The target is a carrier domain-containing protein from Nocardia, and the sequence used may represent just one domain of it. Its site is a largely helical surface with an adjoining loop, where acidic side chains lie among alanines and other nonpolar residues.

Target sequence: MGQRERIDTMADAAIAAIAHMLGTEPESVSTTLPFTDLGLTSAQLARLTGVLEDALGMEISLTDLYDNPDIERLVDHLEGR

The starting binder, a 121-residue nanobody: DVQLVESGGGLVQAGGSLRLSCAASGFTVNSYSMYWGRQAPGKGREWVSFIIRFTDVTAYASSVKGRFTISRDNAKNTLYLQMNNLKPEDTALYYCAKLSRLSLSDRVFSWGQGTQVTVSS

Predicted complex (target, then binder):
């Protein structure tokens, strides 16, 4: 899997998880708005870390989400590891 | 070129089950995140289920969670939606879609023609 494919896969996982948690369409999930502006609560952010860890096979902390608070920043950070 | 053909719809009594298929050609189904949607008469399109490219990670709309299961068979290049405990409000045209990206923000869905599911009481 190339770098672009990994980035796209990470973004797809985050979009799907957020759409599920919010009960919204995947098409409506912004990749540039902060997670809290999408309407995610602190409890939902904690659950999002677990969903993303399961999807991506990598450790993802709540600190990672706070330091990288939108999908674009988060996937860029995760790819840079 | 890219083609998505849904099948498996029909008339079913409430409480029954159906399995929808989405046969893909022109692309490898595992290489794209895939999506089931539905549209009831006189209503807008509703998201149903999503499966992530290269993974078995899935998501579901709250209205179908626990009753519907999305899956993929890479050998047959086919996407499935298993629908159990069907309700009259599940009556809709069901279609699958392939998600393509121009960028992280720019997403393009390619849709199939759909297969009708009608649930009677």
């Amino acid at each position: 899997m190339g770098q672009r494919e990994r980035i796209d896969t990470m973004a797809d996982a985050a979009i799907a998880a957020i759409a599920h948690m919010l009960g919204t369409e995947p098409e409506s999930v912004s990749t540039t708005l902060p997670f809290t502006d999408l309407g995610l609560t602190s409890a939902q952010l904690a659950r999002l870390t677990g969903v993303l860890e399961d999807a991506l096979g990598m450790e993802i902390s709540l600190t990672d989400l706070y330091d990288n608070p939108d999908i674009e920043r988060l996937v860029d950070h995760l790819e840079g590891r | 070129d890219v083609q998505l053909v849904e099948s498996g719809g029909g008339l079913v009594q409430a409480g029954g089950s159906l399995r929808l298929s989405c046969a893909a050609s022109g692309f490898t189904v595992n290489s794209y995140s895939m999506y089931w949607g539905r549209q009831a008469p006189g209503k807008g399109r509703e998201w149903v289920s999503f499966i992530i490219r290269f993974t078995d990670v899935t998501a579901y709309a709250s209205s179908v969670k626990g009753r519907f299961t999305i899956s993929r068979d890479n050998a047959k290049n086919t996407l499935y939606l298993q629908m159990n405990n069907l309700k009259p409000e599940d009556t809709a045209l069901y279609y699958c879609a392939k998600l393509s990206r121009l960028s992280l923000s720019d997403r393009v869905f390619s849709w199939g023609q759909g297969t009708q599911v009608t649930v009677s009481s």

All structures and binding effects described here were computed, not measured. Residues are numbered sequentially along each chain, not by an antibody scheme.

In the starting model, the binder's CDR1 and CDR2 met the target around D8, D12 and A16, its framework lay against target H20, E25 and P26, and CDR3 reached target I7, E27 and E72.

## Mutant 1: R53→K

For the R53→K variant, we'd expect binding to be on par with the starting design's. In CDR2, R53 had formed a salt bridge with target D8, and lysine kept that bridge while packing against the same residue. Binder L102 also gained a backbone hydrogen bond to target R4. Either positive side chain apparently served here, and the starting design was retained.

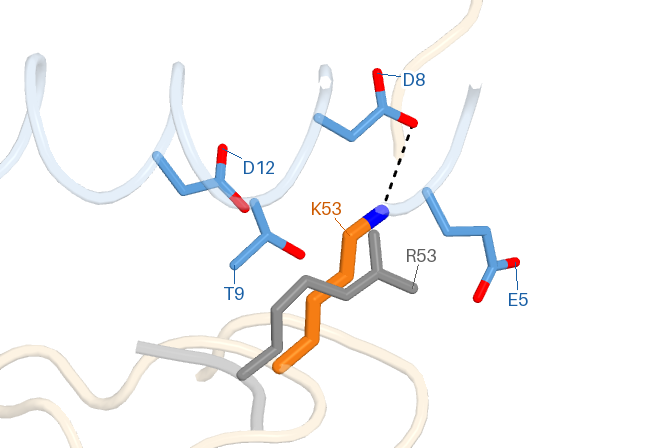
R53→K, with the old side chain in gray, the new one in orange and target E5, D8, T9 and D12 in blue. These views use one predicted model apiece and draw its polar contacts as dashes; the text counts only contacts that most of the models share.

## Mutant 2: S103→G

What S103→G did, basically, was reduce predicted binding. This CDR3 serine had only grazed target R4, yet the mutant could not be placed reliably on the target. So slight a contact does not explain the loss, though glycine may have made the loop too flexible. Serine stayed.

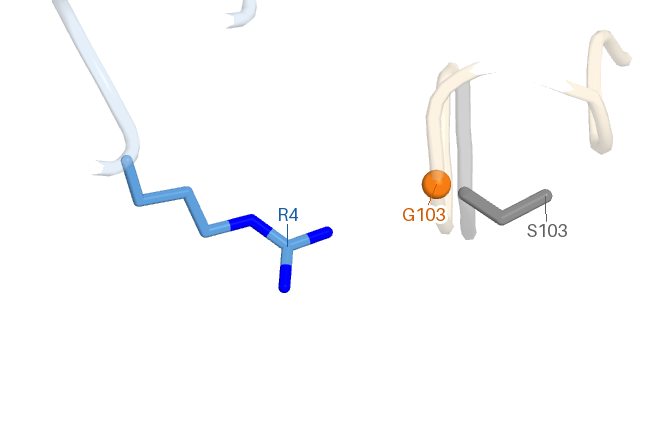
S103→G beside target R4.

## Mutant 3: I52→H/F109→R

One would expect I52→H/F109→R to bind more weakly than the starting design. I52 in CDR2 had rested on target D12 and A13, and F109 in CDR3 on target E27. The mutant's binding position was uncertain. A polar histidine ring may have fitted poorly against the helix, but neither substitution was tested alone, and both were dropped.

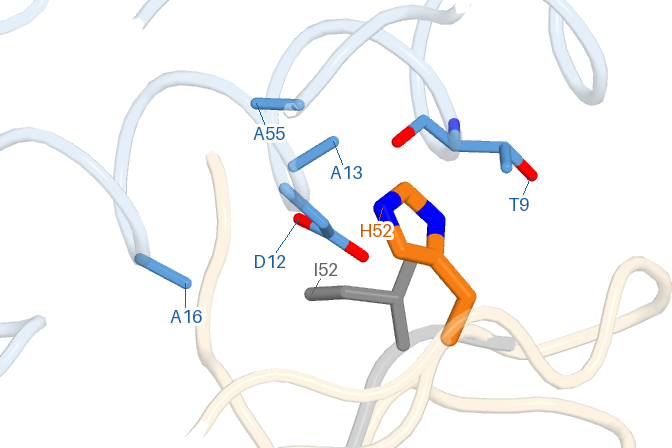
I52→H near target T9, D12, A13 and A16.

## Mutant 4: F109→K

For F109→K, predicted binding was stronger than the starting design's. Phenylalanine had lain against target E27, whereas lysine found no consistent partner, and the binder shifted. Binder Y35 gained a hydrogen bond to target E27, while binder R45 and F50 met target E25 and P26, respectively. Binder F54 left target M1, V57 left target A55, and Y60 lost its backbone hydrogen bond to target H20.

The benefit may have come from this repositioning, or from adding positive charge near an acidic surface. This mutant became the best design so far, and K109 was carried forward.

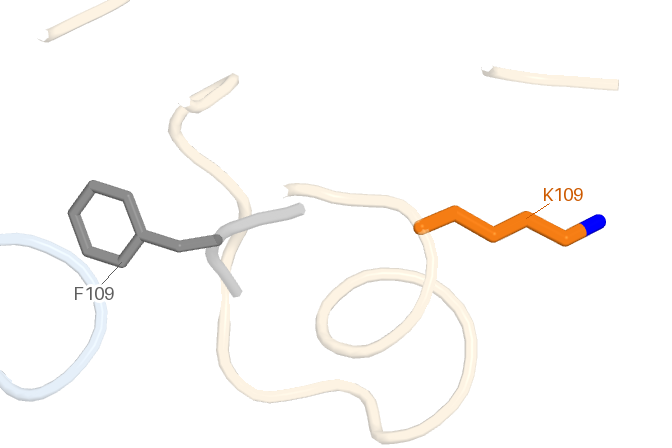
F109→K, with the old binder laid onto the new pose and no target residue close enough to draw.

## Mutant 5: F50→K

In essence, F50→K sharply reduced predicted binding relative to the best design so far. The CDR2 phenylalanine had covered target D12, A16 and P26, and with lysine no dependable complex emerged. Despite the nearby aspartate, this spot probably needed a broad nonpolar surface against the alanine and proline more than a charge. F50 was kept.

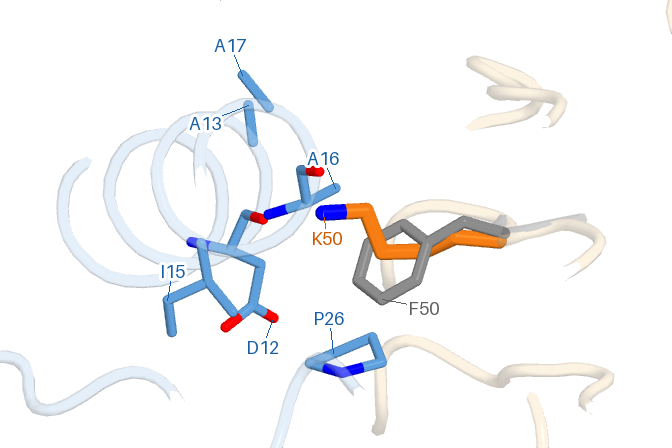
F50→K laid onto the earlier pose, near target D12, A16 and P26.

## Mutant 6: R101→W

One would expect R101→W to bind far more weakly than the best design so far. In that design, R101 of CDR3 only brushed target D8, A11 and T31, yet tryptophan left the binder without a convincing placement. Those light contacts do not account for so large an effect; added bulk and lost charge may both have contributed. The substitution was discarded.

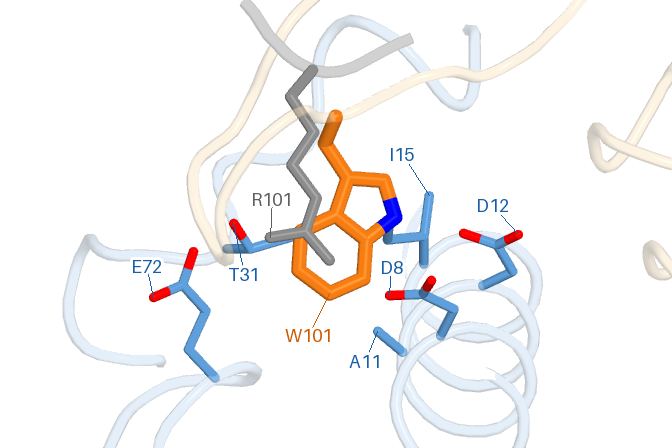
R101→W laid onto the earlier pose, near target D8, A11, D12 and T31.

## Mutant 7: R53→F

For R53→F, we'd expect much weaker binding than for the best design so far. Arginine had formed salt bridges with both target D8 and D12, which an uncharged ring cannot do. The model did not settle on a complex, plausibly because that electrostatic anchor was gone. R53 remained.

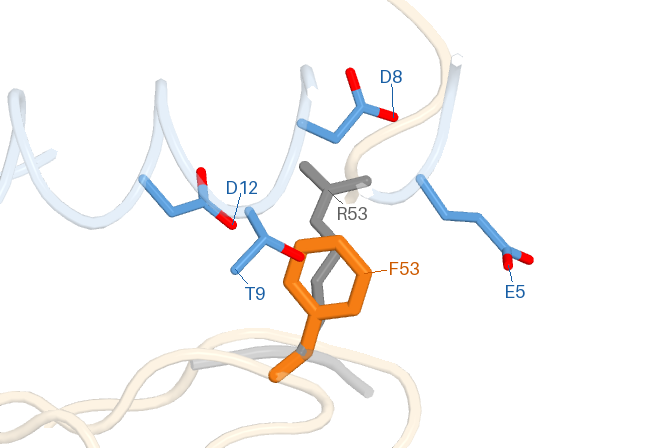
R53→F facing target E5, D8, T9 and D12.

## Mutant 8: F50→V/L99→N

What F50→V/L99→N did was cut predicted binding steeply. Binder F50 had contacted target D12, A16 and P26, while L99 in CDR3 had lain against target D12, I15, P26 and E27. No trustworthy arrangement was found for the mutant. Shrinking one side chain and making the other polar probably eroded a shared nonpolar patch, though their effects could not be separated. Neither was kept.

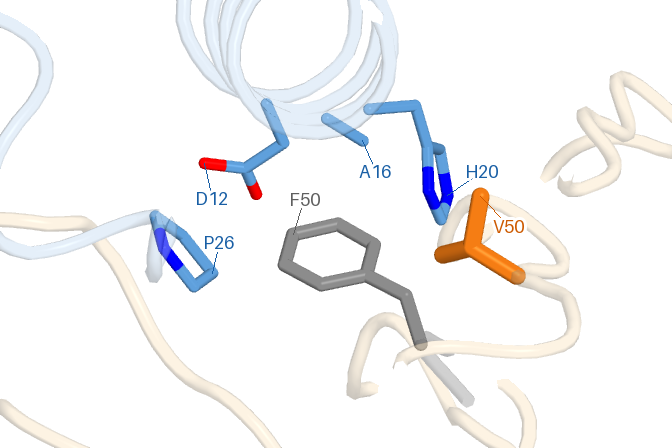
F50→V near target D12, A16, H20 and P26.

## Mutant 9: S33→K/R101→Y

Compared with the best design so far, S33→K/R101→Y would be expected to bind much more weakly. S33 in CDR1 had sat against target D12 and hydrogen-bonded to it, while binder R101 skimmed target D8, A11 and T31. The mutant's position was unresolved. Lysine could attract aspartate but may have been too long for the serine's space, and tyrosine removed a charge at the same time. The pair was set aside.

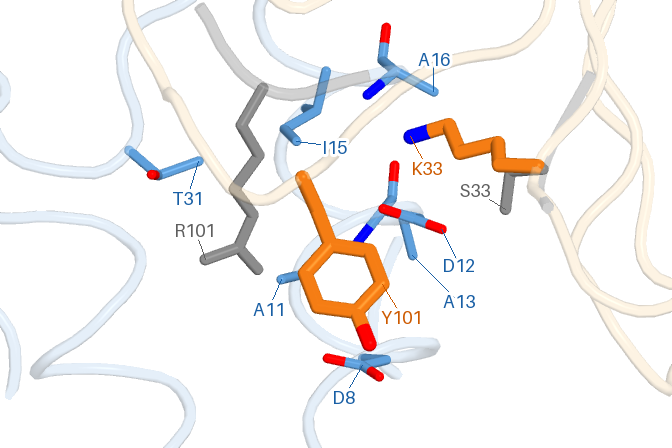
S33→K/R101→Y laid onto the earlier pose, near target D8, A11, D12 and T31.

## Mutant 10: L99→R/R101→K

For L99→R/R101→K, modelled binding fell far below that of the best design so far. Lysine preserved the charge at binder position 101, but arginine put another where leucine had met target I15 and P26 as well as D12 and E27. No clear binding mode remained. Burying that charge may have been costly, although the pair did not isolate it. Both substitutions were dropped.

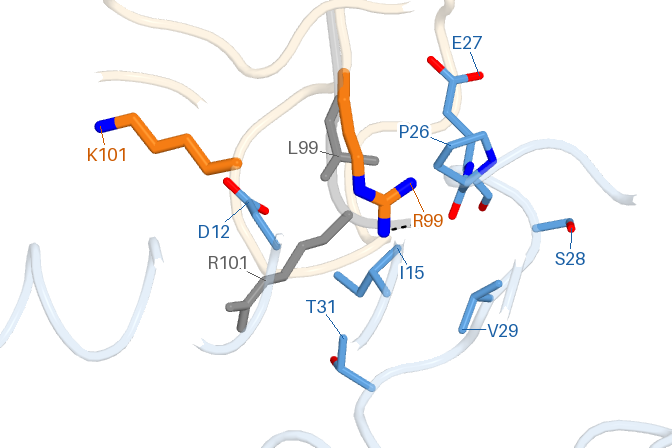
L99→R/R101→K near target D12, I15, P26, E27 and T31.

## Mutant 11: R101→N

The basic effect of R101→N was to lower predicted binding. Arginine's glancing contacts with target D8, A11 and T31 narrowed to a light touch on D8. Binder L99 lost its packing against target D12, while binder R107 gained a hydrogen bond to the backbone of target V29. Since asparagine and tryptophan both fared worse than arginine, positive charge here probably helped even without close contact. R101 stayed.

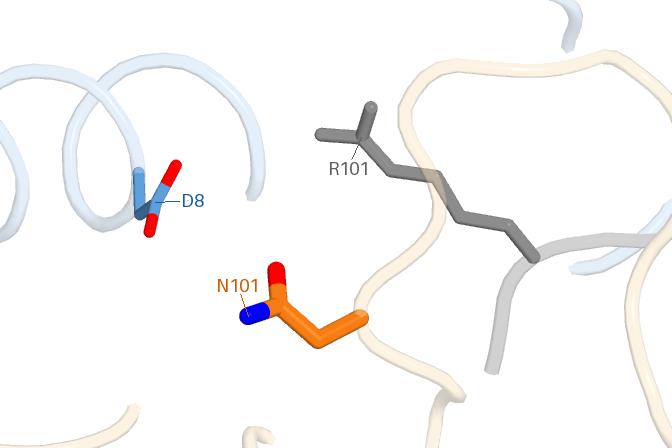
R101→N beside target D8, with the old binder laid onto the new pose.

## Mutant 12: Y35→I

One would expect Y35→I to hold the target far more weakly than the best design so far. The CDR1 tyrosine had rested on target P26 and hydrogen-bonded to target E27. Isoleucine is shorter and has neither ring nor hydroxyl, which may explain why the mutant could not be positioned with confidence. Y35 was retained.

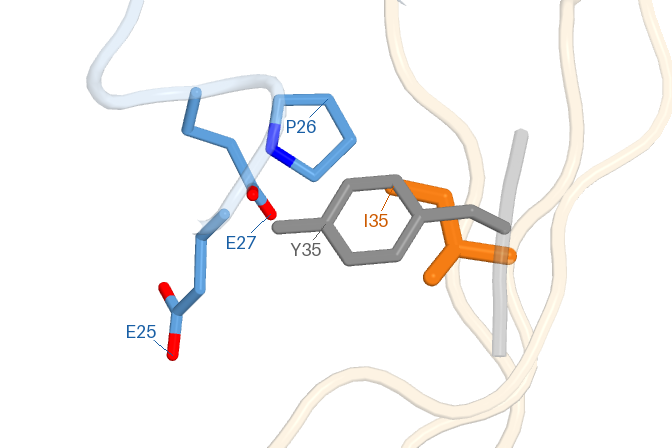
Y35→I beside target E25, P26 and E27.

## Mutant 13: R53→N

For R53→N, we'd expect binding to be far weaker than that of the best design so far. Asparagine can donate hydrogen bonds, but lacks the reach and charge behind arginine's salt bridges to target D8 and D12. The complex was poorly defined, suggesting that polarity alone was not enough. The substitution was not kept.

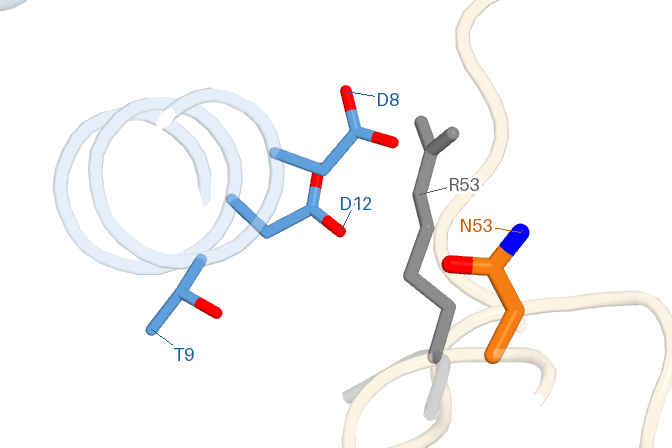
R53→N facing target D8, T9 and D12.

## Mutant 14: R101→H/R107→P

Put simply, R101→H/R107→P greatly reduced predicted binding. Both CDR3 arginines had made only marginal contact, R101 with target D8, A11 and T31, and R107 with target E27. The mutant gave no reliable structure of the complex. Lost positive charge or a proline-distorted loop could have been responsible, but the contacts did not settle it. Both were discarded.

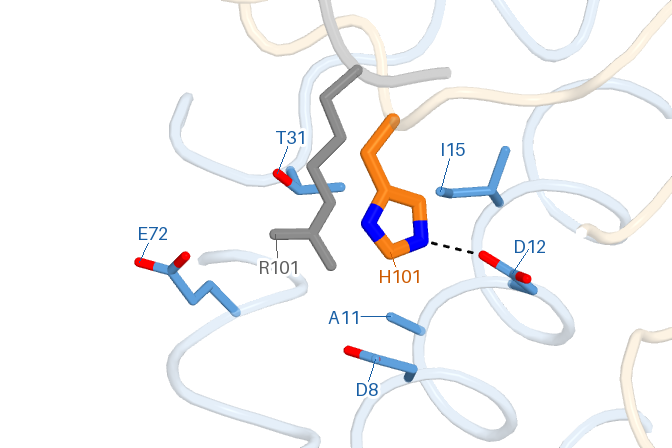
R101→H near target D8, A11, D12 and T31.

## Mutant 15: I52→V/R107→Y

One would expect I52→V/R107→Y to bind far more tightly than the best design so far. The smaller valine kept isoleucine's contacts with target D12 and A13 but gave up target T9. Tyrosine lay against target E27, which arginine had scarcely reached.

The binder also shifted. Its W47 moved off target H20 and onto T24 and E25, and its R53 gained a salt bridge to target E5. Binder R45 left target E25, and S33 stopped packing against target D12 but kept its hydrogen bond. A trimmer side chain on the helix and a ring against E27 may together have seated the binder better, though neither can be credited alone. Both were carried forward in the new best design so far.

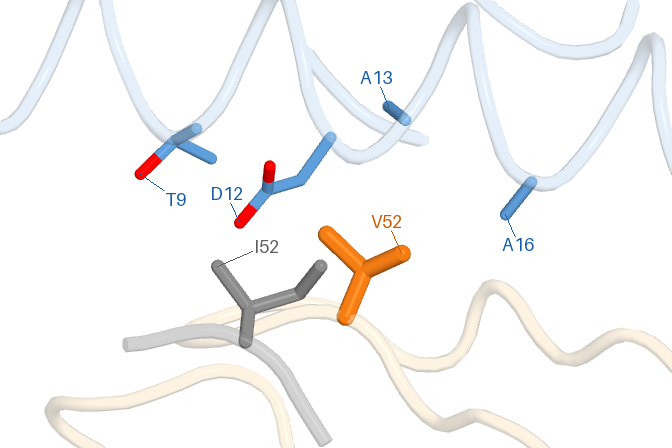
I52→V against target T9, D12, A13 and A16.

## Mutant 16: R53→E

For R53→E, computed binding was much weaker than that of the new best design. Glutamate still touched target T9, but arginine's salt bridges to target E5 and D8 gave way to a negative charge close to target D8 and D12. Binder T55 and V57 also lost contact with target A55 and V51, respectively. Repulsion was the likely cause, consistent with only lysine having matched arginine here. R53 was kept.

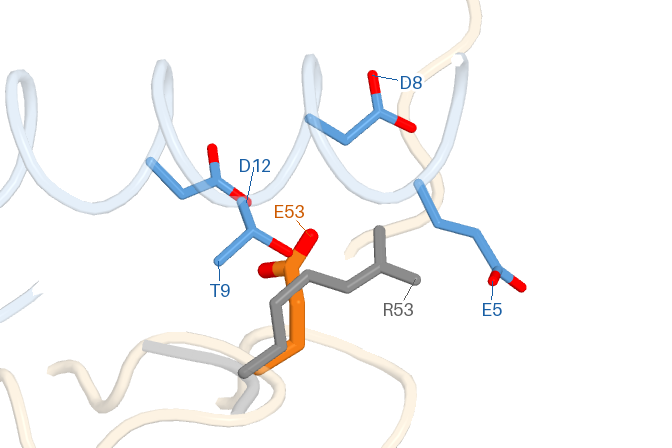
R53→E facing target E5, D8, T9 and D12.

## Mutant 17: S33→Y/L102→Y

What S33→Y/L102→Y did was weaken predicted binding severely. Binder S33 had hydrogen-bonded to target D12, and L102 in CDR3 had made a backbone hydrogen bond to target R4. The mutant had no well-supported placement. A backbone bond need not depend on the side chain, so crowding at position 33 was a plausible but unproven cause. Neither tyrosine was adopted.

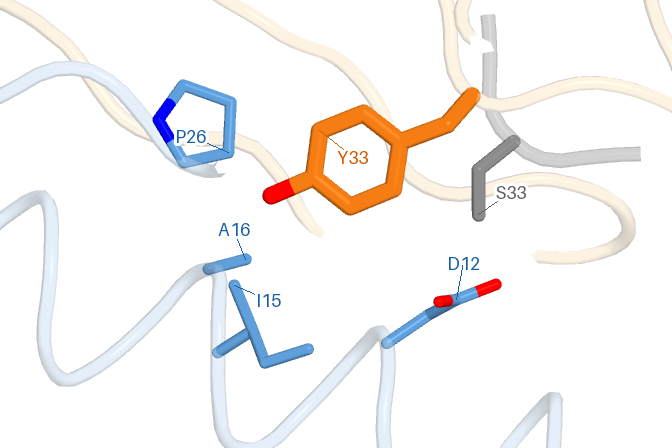
S33→Y near target D12, I15, A16 and P26.

## Mutant 18: V52→N/L104→R

Against the best design so far, one would expect V52→N/L104→R to bind much more weakly. Binder V52 had sat on target D12 and A13, and L104 in CDR3 had nestled among target I7, E72 and V75. How the mutant would sit was unclear. Both substitutions put polar groups on partly nonpolar surfaces, perhaps outweighing any attraction between arginine and E72. The pair was dropped.

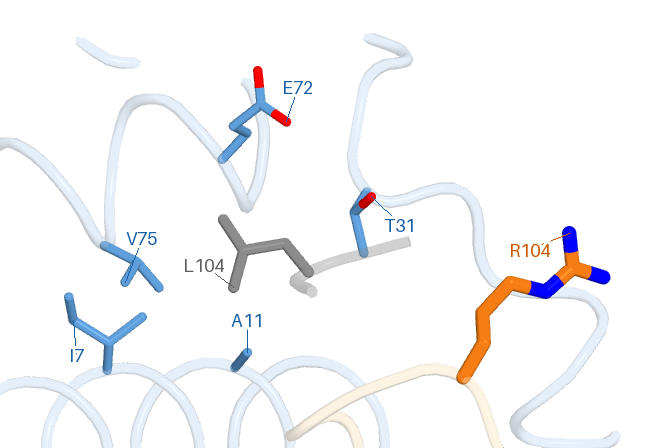
L104→R laid onto the earlier pose, near target I7, E72 and V75.

## The best design and what the target wants

The best design overall was mutant 15, which differed from the start by I52→V/R107→Y/F109→K. It was predicted to bind far more strongly than the starting nanobody, with a confidently modelled interface.

Final sequence: DVQLVESGGGLVQAGGSLRLSCAASGFTVNSYSMYWGRQAPGKGREWVSFIVRFTDVTAYASSVKGRFTISRDNAKNTLYLQMNNLKPEDTALYYCAKLSRLSLSDYVKSWGQGTQVTVSS

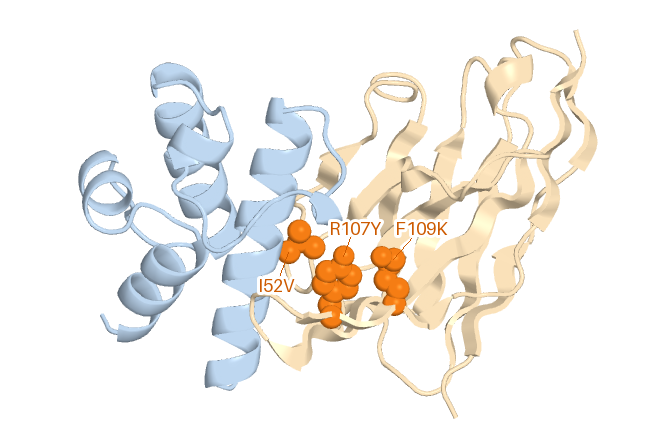
The final complex, with the target in pale blue, the binder in pale orange and the substituted side chains V52, Y107 and K109 as orange spheres.

Along the target's acidic helix, the predictions favored positive charge at binder positions 53 and 101. In the final model, R53 bridged to target E5 and D8, and R101 to target D12, which also accepted a hydrogen bond from the binder's small S33. Around target E27, the favored arrangement combined a hydrogen bond from binder Y35, packing from Y107 and a salt bridge from K109.

The predictions also favored nonpolar packing: an aromatic F50 over target A16 and P26, a compact V52 against target A13, and leucine at binder positions 99 and 104, the latter against target I7 and V75. The evidence for positions 33, 52, 99, 104 and 107 came only from paired substitutions and is less certain.

Designs fared better in the predictions when they avoided neutral or acidic residues at 53, neutral ones at 101, bulk at 33, glycine at 103 and loss of the tyrosine at 35. Acidic as the site is, every mutant that put a positive or polar side chain at packing position 50, 52, 99 or 104 was predicted to bind more weakly.